The target, a bacterial ribbon-helix-helix protein CopG domain-containing protein, had this sequence: MMAMMEGRCYERHDFQVLVLQEFGKRRPRSPEETKRLQEEYLRLLEEIPRMWEEFVEKHKNIYERFGYLDVVVHDDLRVERKKLQRGRPKEEKSKSYRITVRLDDELYELLQKYCQTKNMSESEAVRQLISELKWKRF

The starting binder was an antibody Fv, with these VH and VL chains: VH: QVQLQESGPGLVKPSQTLSLTCSFSGFSLSTNKFIAGWIRQPSGKGLEWLAHIFWDGITYYNPSLKSRLTISKDTSKNQVSLKITSVTAADTAVYFCARYLLISQGFASWGQGTLVTVSS VL: DIQMTQSTSSLSASVGDRVTITCRASQSIDDRLNWYQQKPGKAVKLLIYWADLLQSGVPSRFSGSGSGTDYTLTISSLQQEDFATYFCQQFEILPLTFGQGTKLEIK

The two are predicted to dock like this:
């Protein structure tokens, strides 16, 4: 048996690659079979979005926790999750932007008091305060 | 029946971006599930695969050119394009576009090629 | 990357000869190999796909064989129009790679 196609799928495109790689192992034996396989390929392409959606729904808790699924594609194109999925669980949103501000003594003392009261770092406090803007009208 | 025609600048200066366009005739990119690719051949040398693109936008690139390549499609114009940034003399070659068939896993229809020379 | 080697860069033959062109892969490619014909100023032509399948419109005098790492293209009775350069190409692993070519010349 040739090795089953396996891989980490974060999104539909990752899944499509695996399924198409497994389908591509099908060697045509004649020009007529080449045409038949081409028709099957086109039908498979139309089904892949639904296959991915159903697979994600079936493994929803794991997908929500990790942000990906480790997938095995069998030679008959059945899809299953790899029995032992390993890796880092999905973290909170990345912090992509840096700002630098200067504070006068009054504002700095207020920030420090807030940090002590809430048991937060300065960065955590600033992020919390900015996130509260979503509740303000402006 | 399907015909492909490359067009390009002919001459490009080092460090500039090389832009190529492949025009299809006899085959509609907007109504067919196509795969198209670019291959080049330096003078007197072998063929080097550069990239291919699927009808739905999935792309594959030769890692030897790393991030210098961008393949794109414009199905309303029936065209596929390739850009190569930061060109050098090593990018001098005849550039071909071709239609790839997944089941045969081969480039079944090719253009005639267009020569691009990188020179100061 | 899989390197494709065509050890013969040029081959002389006469019309009517049986010609064999060889191609070796740096690792097993499990019949994932194509053959192409290139003539100056003309579009490259796919001849053989999956090692031994004849592309539509290609004359039956062309055939392919081989397995594992070693593959051959055979022209059973060479015709005038067959003088060209022939390339093999693997599709087992990206990047897709080609042999350096074998130029078939008139003896």
């Amino acid at each position: 048996m040739m090795a089953m196609m396996e891989g980490r799928c974060y999104e539909r495109h990752d899944f499509q690659v695996l399924v198409l790689q497994e389908f591509g192992k099908r060697r045509p034996r004649s020009p007529e079979e080449t045409k038949r396989l081409q028709e099957e390929y086109l039908r498979l392409l139309e089904e892949i979005p639904r296959m991915w959606e159903e697979f994600v729904e079936k493994h929803k808790n794991i997908y929500e926790r990790f942000g990906y699924l480790d997938v095995v594609v069998h030679d008959d194109l059945r899809v299953e999750r790899k029995k032992l999925q390993r890796g880092r669980p999905k973290e909170e949103k990345s912090k992509s932007y840096r700002i630098t501000v200067r504070l006068d003594d009054e504002l700095y003392e207020l920030l420090q008091k807030y940090c002590q009261t809430k048991n937060m770092s300065e960065s955590e406090a600033v992020r919390q305060l900015i996130s509260e803007l979503k509740w303000k009208r402006f | 029946q399907v015909q492909l025609q490359e067009s390009g600048p002919g001459l490009v200066k080092p460090s500039q971006t090389l832009s190529l366009t492949c025009s299809f005739s006899g085959f509609s990119l907007s109504t067919n599930k196509f795969i198209a690719g670019w291959i080049r051949q330096p003078s007197g040398k072998g063929l080097e695969w550069l990239a291919h693109i699927f009808w739905d936008g999935i792309t594959y690139y030769n890692p030897s050119l790393k991030s210098r390549l961008t393949i794109s499609k414009d199905t309303s114009k029936n065209q596929v394009s390739l850009k190569i940034t930061s060109v050098t003399a090593a990018d001098t070659a005849v550039y071909f576009c071709a239609r790839y068939l997944l089941i045969s896993q081969g480039f079944a229809s090719w253009g005639q090629g267009t020569l691009v020379t990188v020179s100061s | 990357d899989i390197q494709m080697t065509q050890s013969t860069s040029s081959l002389s033959a006469s019309v009517g000869d049986r010609v064999t062109i060889t191609c070796r892969a740096s690792q097993s490619i499990d019949d994932r190999l194509n053959w192409y014909q290139q003539k100056p100023g003309k579009a490259v032509k796919l001849l053989i796909y999956w090692a031994d399948l004849l592309q539509s419109g290609v004359p039956s005098r062309f055939s392919g064989s081989g397995s594992g790492t070693d593959y051959t293209l055979t022209i059973s009775s060479l015709q005038q129009e067959d003088f060209a350069t022939y390339f093999c190409q693997q599709f087992e692993i990206l990047p897709l790679t080609f042999g350096q070519g074998t130029k078939l010349e008139i003896k």

Residues are numbered sequentially along each chain, not by an antibody scheme. Nothing was measured at the bench: every structure and every effect on binding was computed.

Let's look at the site. It was mostly helical, with target H13, Q16 and V17 in one stretch and T34, L37, Q38, Y41 and L45 in another. Between them ran a loop carrying R27, P28 and S30. VH met the helices through all three of its CDR loops, while VL faced the target's loop and reached target T34. In each round, an edit was made to the best design so far, which we'll call the parent, and judged against it.

## Round 1: VH L101N

We begin in CDR-H3, where a leucine with no stable target contact became asparagine, similar in size but polar.

The variant outperformed the parent in silico and took its place. VH N101 formed a hydrogen bond with target Q38, and its neighbour VH L102 came to rest against target L20. An amide can both donate and accept hydrogen bonds, so it probably offered the glutamine a partner that leucine could not.

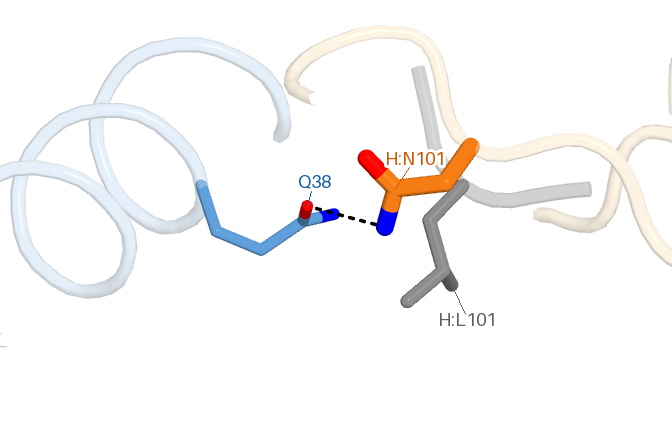
VH L101N is shown with target Q38, with the old side chain in gray, the new one in orange and the target in blue. Each close-up shows one of several predicted models, with close polar atoms joined by dashes; the text goes by what most predictions agree on, which may be fewer bonds.

## Round 2: VL I93N

A similar exchange came in CDR-L3, at an isoleucine that also had no steady partner on the target.

Predicted binding was essentially unchanged, and the parent stayed. The asparagine found no partner either, which suggests that this position lay outside the working interface. The contact between VH L102 and target L20 disappeared at no evident cost.

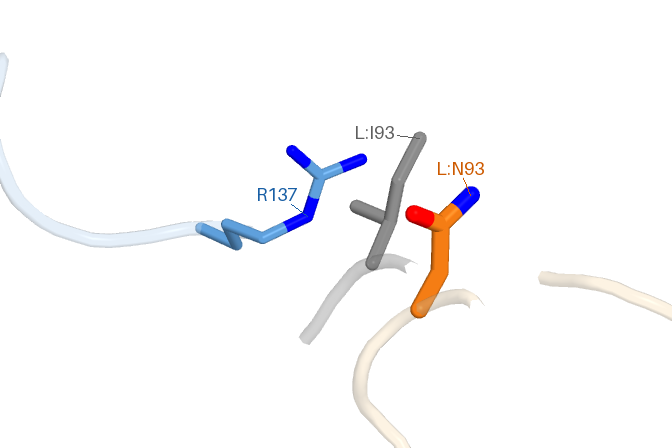
VL I93N is shown with target R137.

## Round 3: VH I58L

In CDR-H2, VH I58 lay against target H13 and Q16. Leucine kept its size and hydrophobicity but moved the branch point.

The predicted effect was neutral, so the edit was left behind. The leucine still touched target H13 and traded Q16 for V17, while VH L102 again let go of target L20. This patch seemed to accept either aliphatic shape.

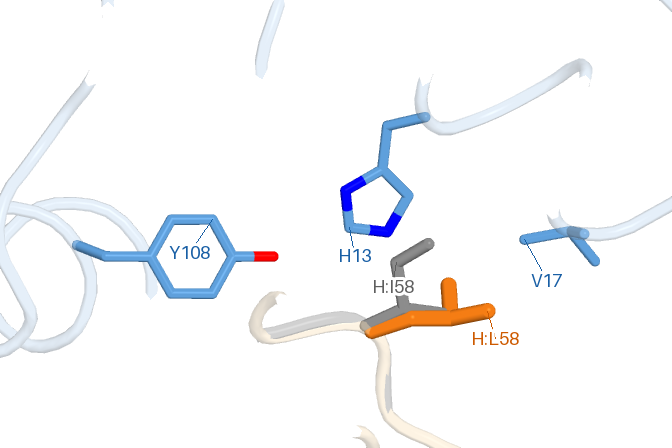
VH I58L appears with target H13, V17 and Y108, the old binder laid onto the new pose.

## Round 4: VL Y49R

VL Y49, a framework residue, both leaned on target T34 and hydrogen-bonded to it. The edit replaced its ring with a long, positively charged side chain.

Predicted binding was sharply reduced, and the tyrosine stayed. The variant could not be placed on the target with confidence, so there were no reliable new contacts to read. Plausibly, arginine lost the ring's fit against target T34 and brought unwelcome charge toward an arginine-rich target loop.

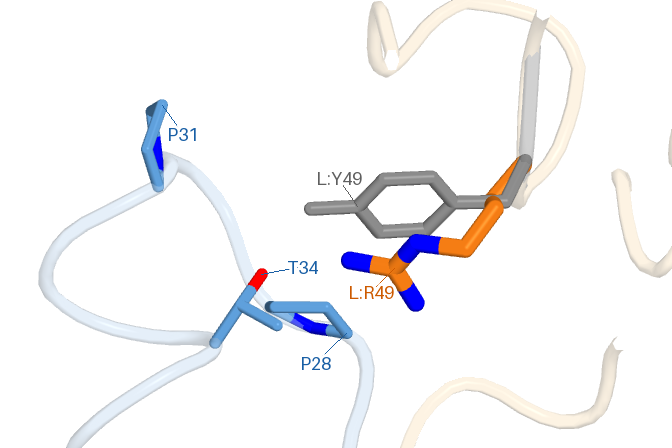
VL Y49R is laid onto the earlier design's pose, with target P28, P31 and T34.

## Round 5: VL D31E

In CDR-L1, VL D31 formed a salt bridge with target R27. Glutamate carried the same charge one carbon farther out.

The variant performed about as well as the parent in silico and was not adopted. VL E31 preserved the salt bridge and also lay against target R27. Both side chains are flexible, so they could probably absorb the difference in reach.

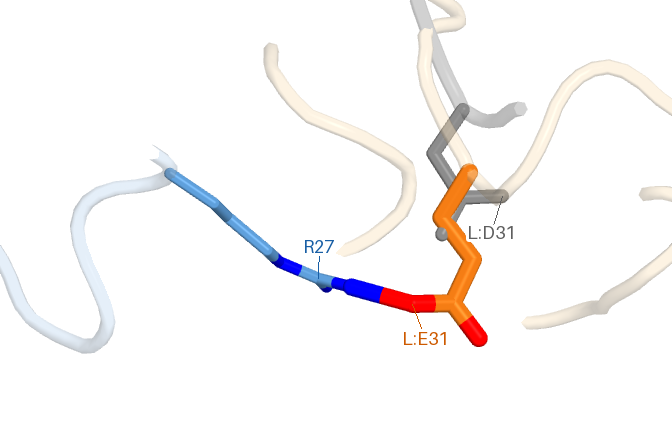
VL D31E is shown beside target R27.

## Round 6: VH I103F

Back in CDR-H3, VH I103 sat among target F23, T34, L37 and Q38. Phenylalanine offered this largely hydrophobic patch a bigger, aromatic surface.

The predicted effect was strongly negative, and the edit was dropped. No trustworthy model of the complex emerged. The likely explanation was shape: a space that suited a compact, branched isoleucine may have had no room for a rigid ring, however hydrophobic.

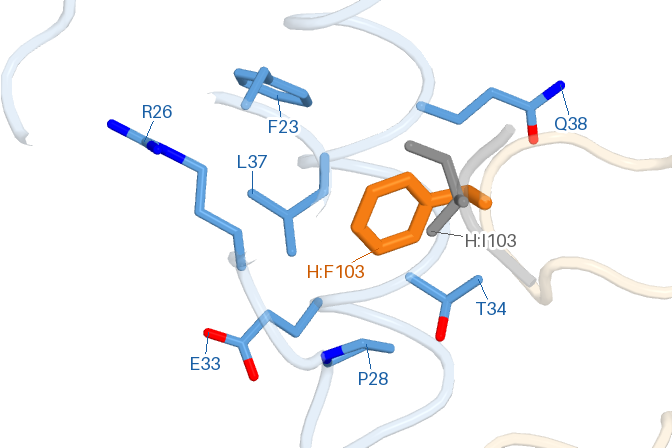
VH I103F is drawn with target F23, R26, P28, E33, T34, L37 and Q38.

## Round 7: VH Y60F

VH Y60, in CDR-H2, only grazed target V17. The edit removed its hydroxyl and left the ring.

Predicted binding was improved, and this variant became the parent, now carrying VH Y60F+L101N. The phenylalanine brushed target V17 just as lightly, so the contacts did not explain the gain. One possibility was that the hydroxyl had been partly shielded from water without a hydrogen bond to compensate.

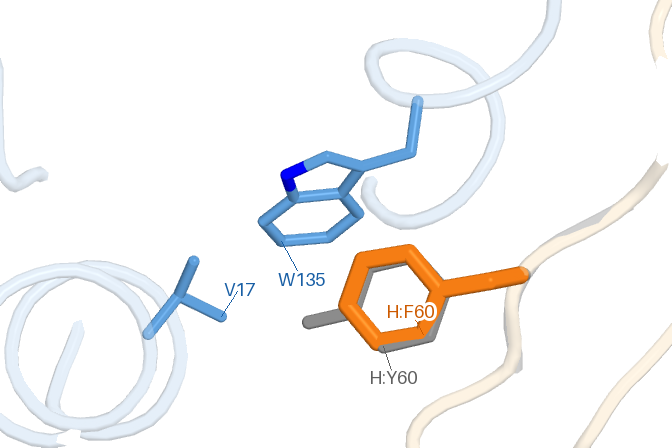
VH Y60F appears with target V17 and W135, the old binder laid onto the new pose.

## Round 8: VH K33L

In CDR-H1, VH K33 rested against target L45. The edit removed the charge and set one leucine opposite another.

This variant underperformed in silico, so the lysine was retained. VH L33 still touched target L45, and VL D31 even added packing against target R27, which left the loss unexplained by contacts. Lysine may have supplied two things at once: a carbon stem for packing, and a positive tip suited to the neighbourhood of target E46.

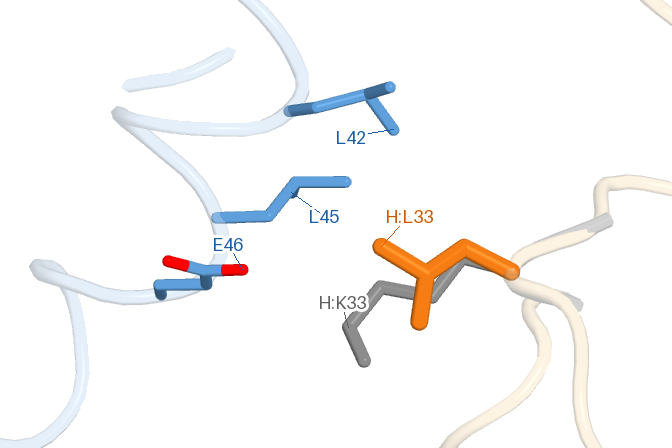
VH K33L is shown with target L42, L45 and E46.

## Round 9: VH T59K

Next, a positive charge went into CDR-H2, replacing a threonine that made no lasting contact with the target.

There was no appreciable change in predicted binding, and the parent stood. The lysine did not engage the target either. Even within a contacting loop, this position apparently had room for extra length and charge.

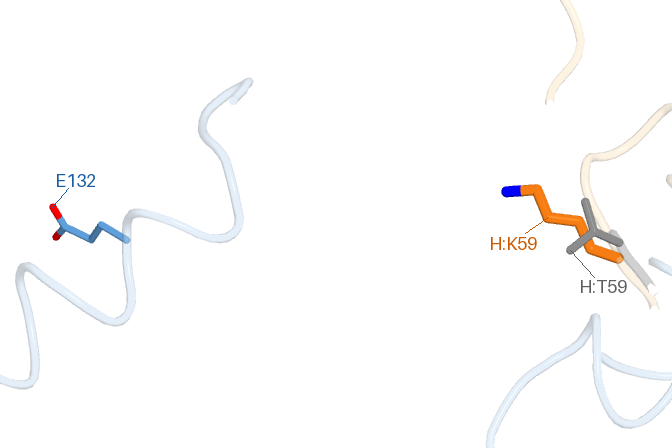
VH T59K is drawn with target E132.

## Round 10: VL D31N

We return to VL D31 and its salt bridge with target R27. Asparagine kept roughly the same shape but removed the charge.

The predicted effect was negligible, and aspartate remained. VL N31 lay against target R27 without a salt bridge. Taken with the glutamate variant, this suggested that charge here was dispensable, perhaps because VL D52 offered the same arginine another acidic partner.

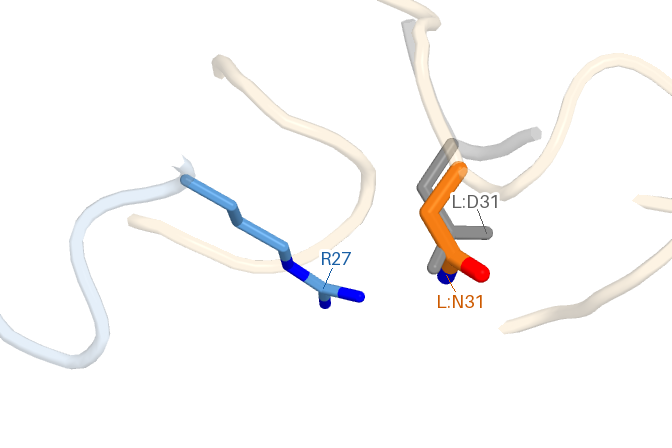
VL D31N is shown beside target R27.

## Round 11: VH G57H

VH G57, in CDR-H2, had no consistent contact with the target. Histidine put a ring where there had been no side chain.

The two designs came out about level in silico, and the glycine was kept. The histidine gained no stable contact. Glycines in loops can be hard to replace, but this one seemed to have enough open space around it.

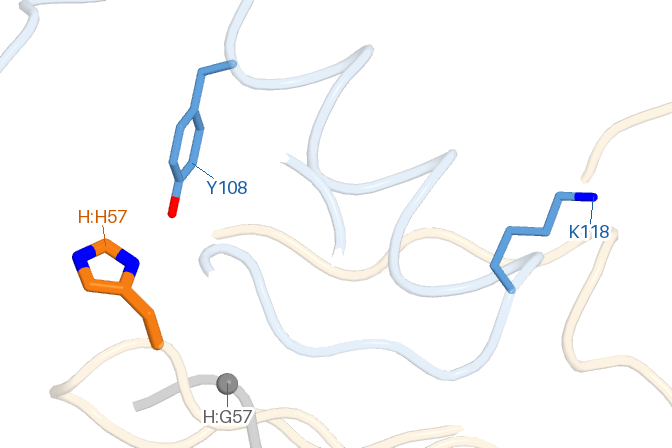
VH G57H is drawn with target Y108 and K118.

## Round 12: VH I35S

In CDR-H1, VH I35 just reached target Y41. It became a small, polar serine.

Predicted binding stayed about the same, and so the parent was unchanged. The serine made no steady contact, while VH I103 picked up one with target P28. Either the original glancing touch was worth little, or the new packing offset its loss.

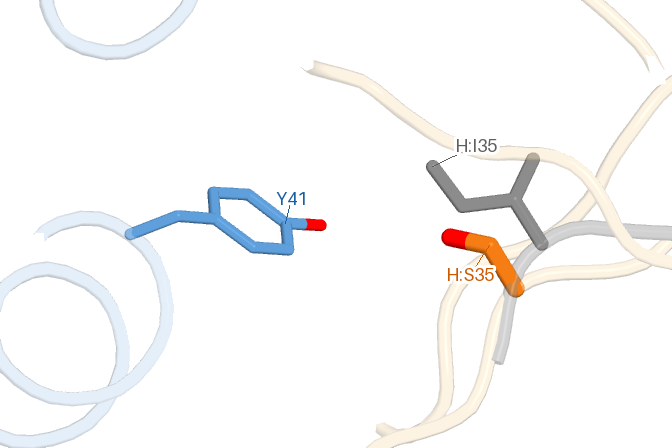
VH I35S is shown with target Y41.

## Round 13: VH D56N

VH D56, in CDR-H2, made a hydrogen bond to target Q16. Asparagine was uncharged, but similar in shape and still capable of hydrogen bonding.

Predicted binding was reduced, and the edit was discarded. VH N56 lost the bond and found no other steady contact. The binder shifted on the target, and VL D31 gained packing against target R27. The carboxylate was probably the better acceptor for target Q16 and may have helped set the pose. Notice that the same substitution had been tolerated at VL D31.

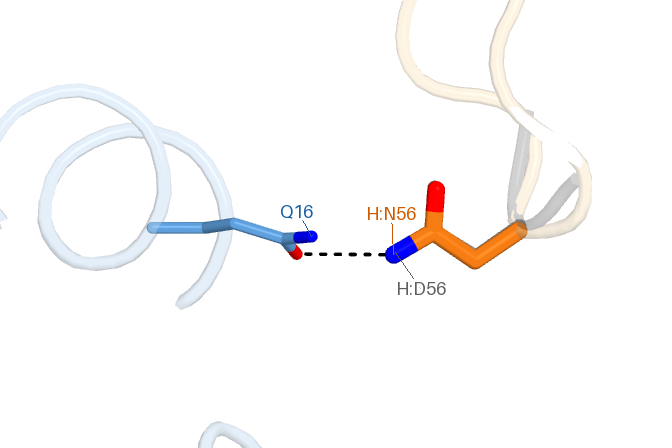
VH D56N appears with target Q16, the old binder laid onto the new pose.

## Round 14: VH L102P

In the parent's CDR-H3, VH L102 lay against target L20 and Y41. Proline shortened its reach and constrained the backbone.

The predicted effect was positive, and the variant became the parent. VH P102 kept the contact with target Y41 and gave up L20, while VH I103 now also pressed against target Y41. Proline may have held the loop in a shape that seated its neighbour better.

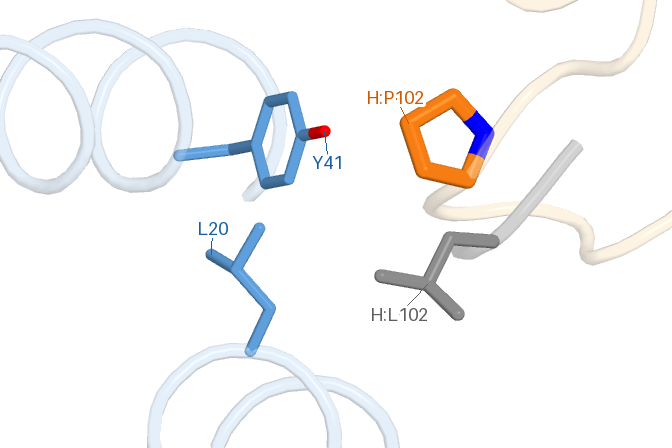
VH L102P is shown with target L20 and Y41.

## Round 15: VL R32D

VL R32, in CDR-L1, made only faint contact with target M2 and K25. Aspartate reversed its charge near that lysine and shortened the side chain.

The variant underperformed the parent in silico, and arginine stayed. VL D32 formed no salt bridge with target K25, nor any stable contact, although VL W50 gained packing against target R26. The contacts offered little explanation. Aspartate may have been too short to reach the target, or unfavorable right beside VL D30 and D31.

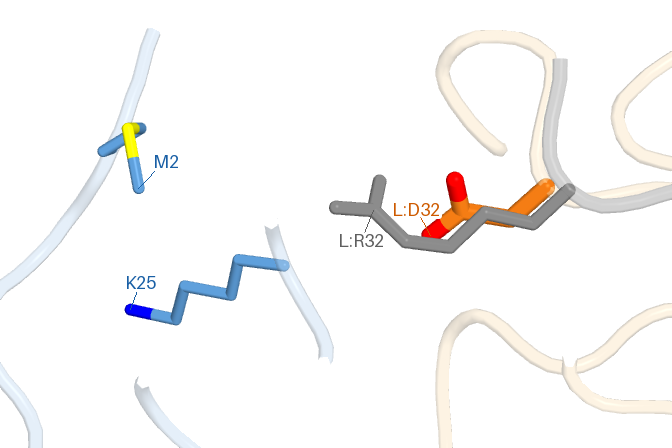
VL R32D is drawn with target M2 and K25.

The best design of the series thus carried VH Y60F+L101N+L102P, with VL unchanged: VH: QVQLQESGPGLVKPSQTLSLTCSFSGFSLSTNKFIAGWIRQPSGKGLEWLAHIFWDGITFYNPSLKSRLTISKDTSKNQVSLKITSVTAADTAVYFCARYNPISQGFASWGQGTLVTVSS VL: DIQMTQSTSSLSASVGDRVTITCRASQSIDDRLNWYQQKPGKAVKLLIYWADLLQSGVPSRFSGSGSGTDYTLTISSLQQEDFATYFCQQFEILPLTFGQGTKLEIK

It outperformed the start by a wide margin in silico, and its interface was predicted with moderate confidence. That model included a hydrogen bond from VH Q105 to the backbone of target G24. The bond from VH N101 to target Q38 was not among its steady contacts, so the explanation for round 1 deserves some caution.

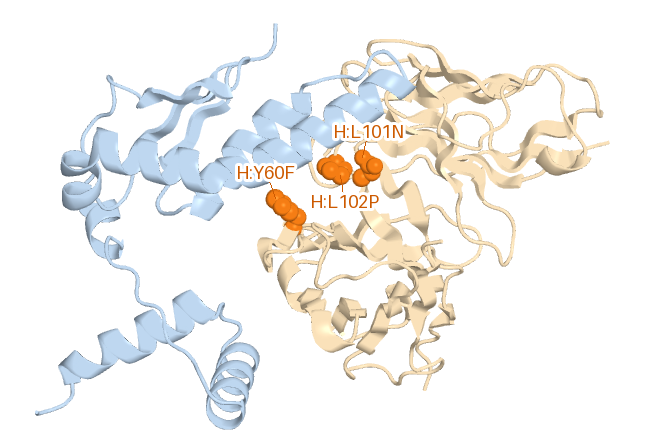
The whole final complex is shown with the target in pale blue, the binder in pale orange and the side chains that differ from the start as orange spheres.

So what did this target want from a binder? On the helices, the predictions favored a compact, branched hydrophobic residue at VH 103, set among target F23, T34, L37, Q38 and Y41, with asparagine and proline just before it. They favored aspartate at VH 56 for target Q16, lysine over leucine at VH 33 beside target L45, and phenylalanine over tyrosine at VH 60. Either isoleucine or leucine served at VH 58, against target H13.

On the VL side, the predictions favored tyrosine at VL 49 against target T34, and arginine over aspartate at VL 32, while VL 31 accepted an acid or an amide. VL W50, D52 and L53 contacted the target's loop in both the starting and final models, as VH W55 did target L45, but none of these was varied, so their importance remained an inference.

Above all, the predictions argued against phenylalanine at VH 103 and arginine at VL 49. They also disfavored, less severely, removing the charge at VH 33 or VH 56, or reversing it at VL 32.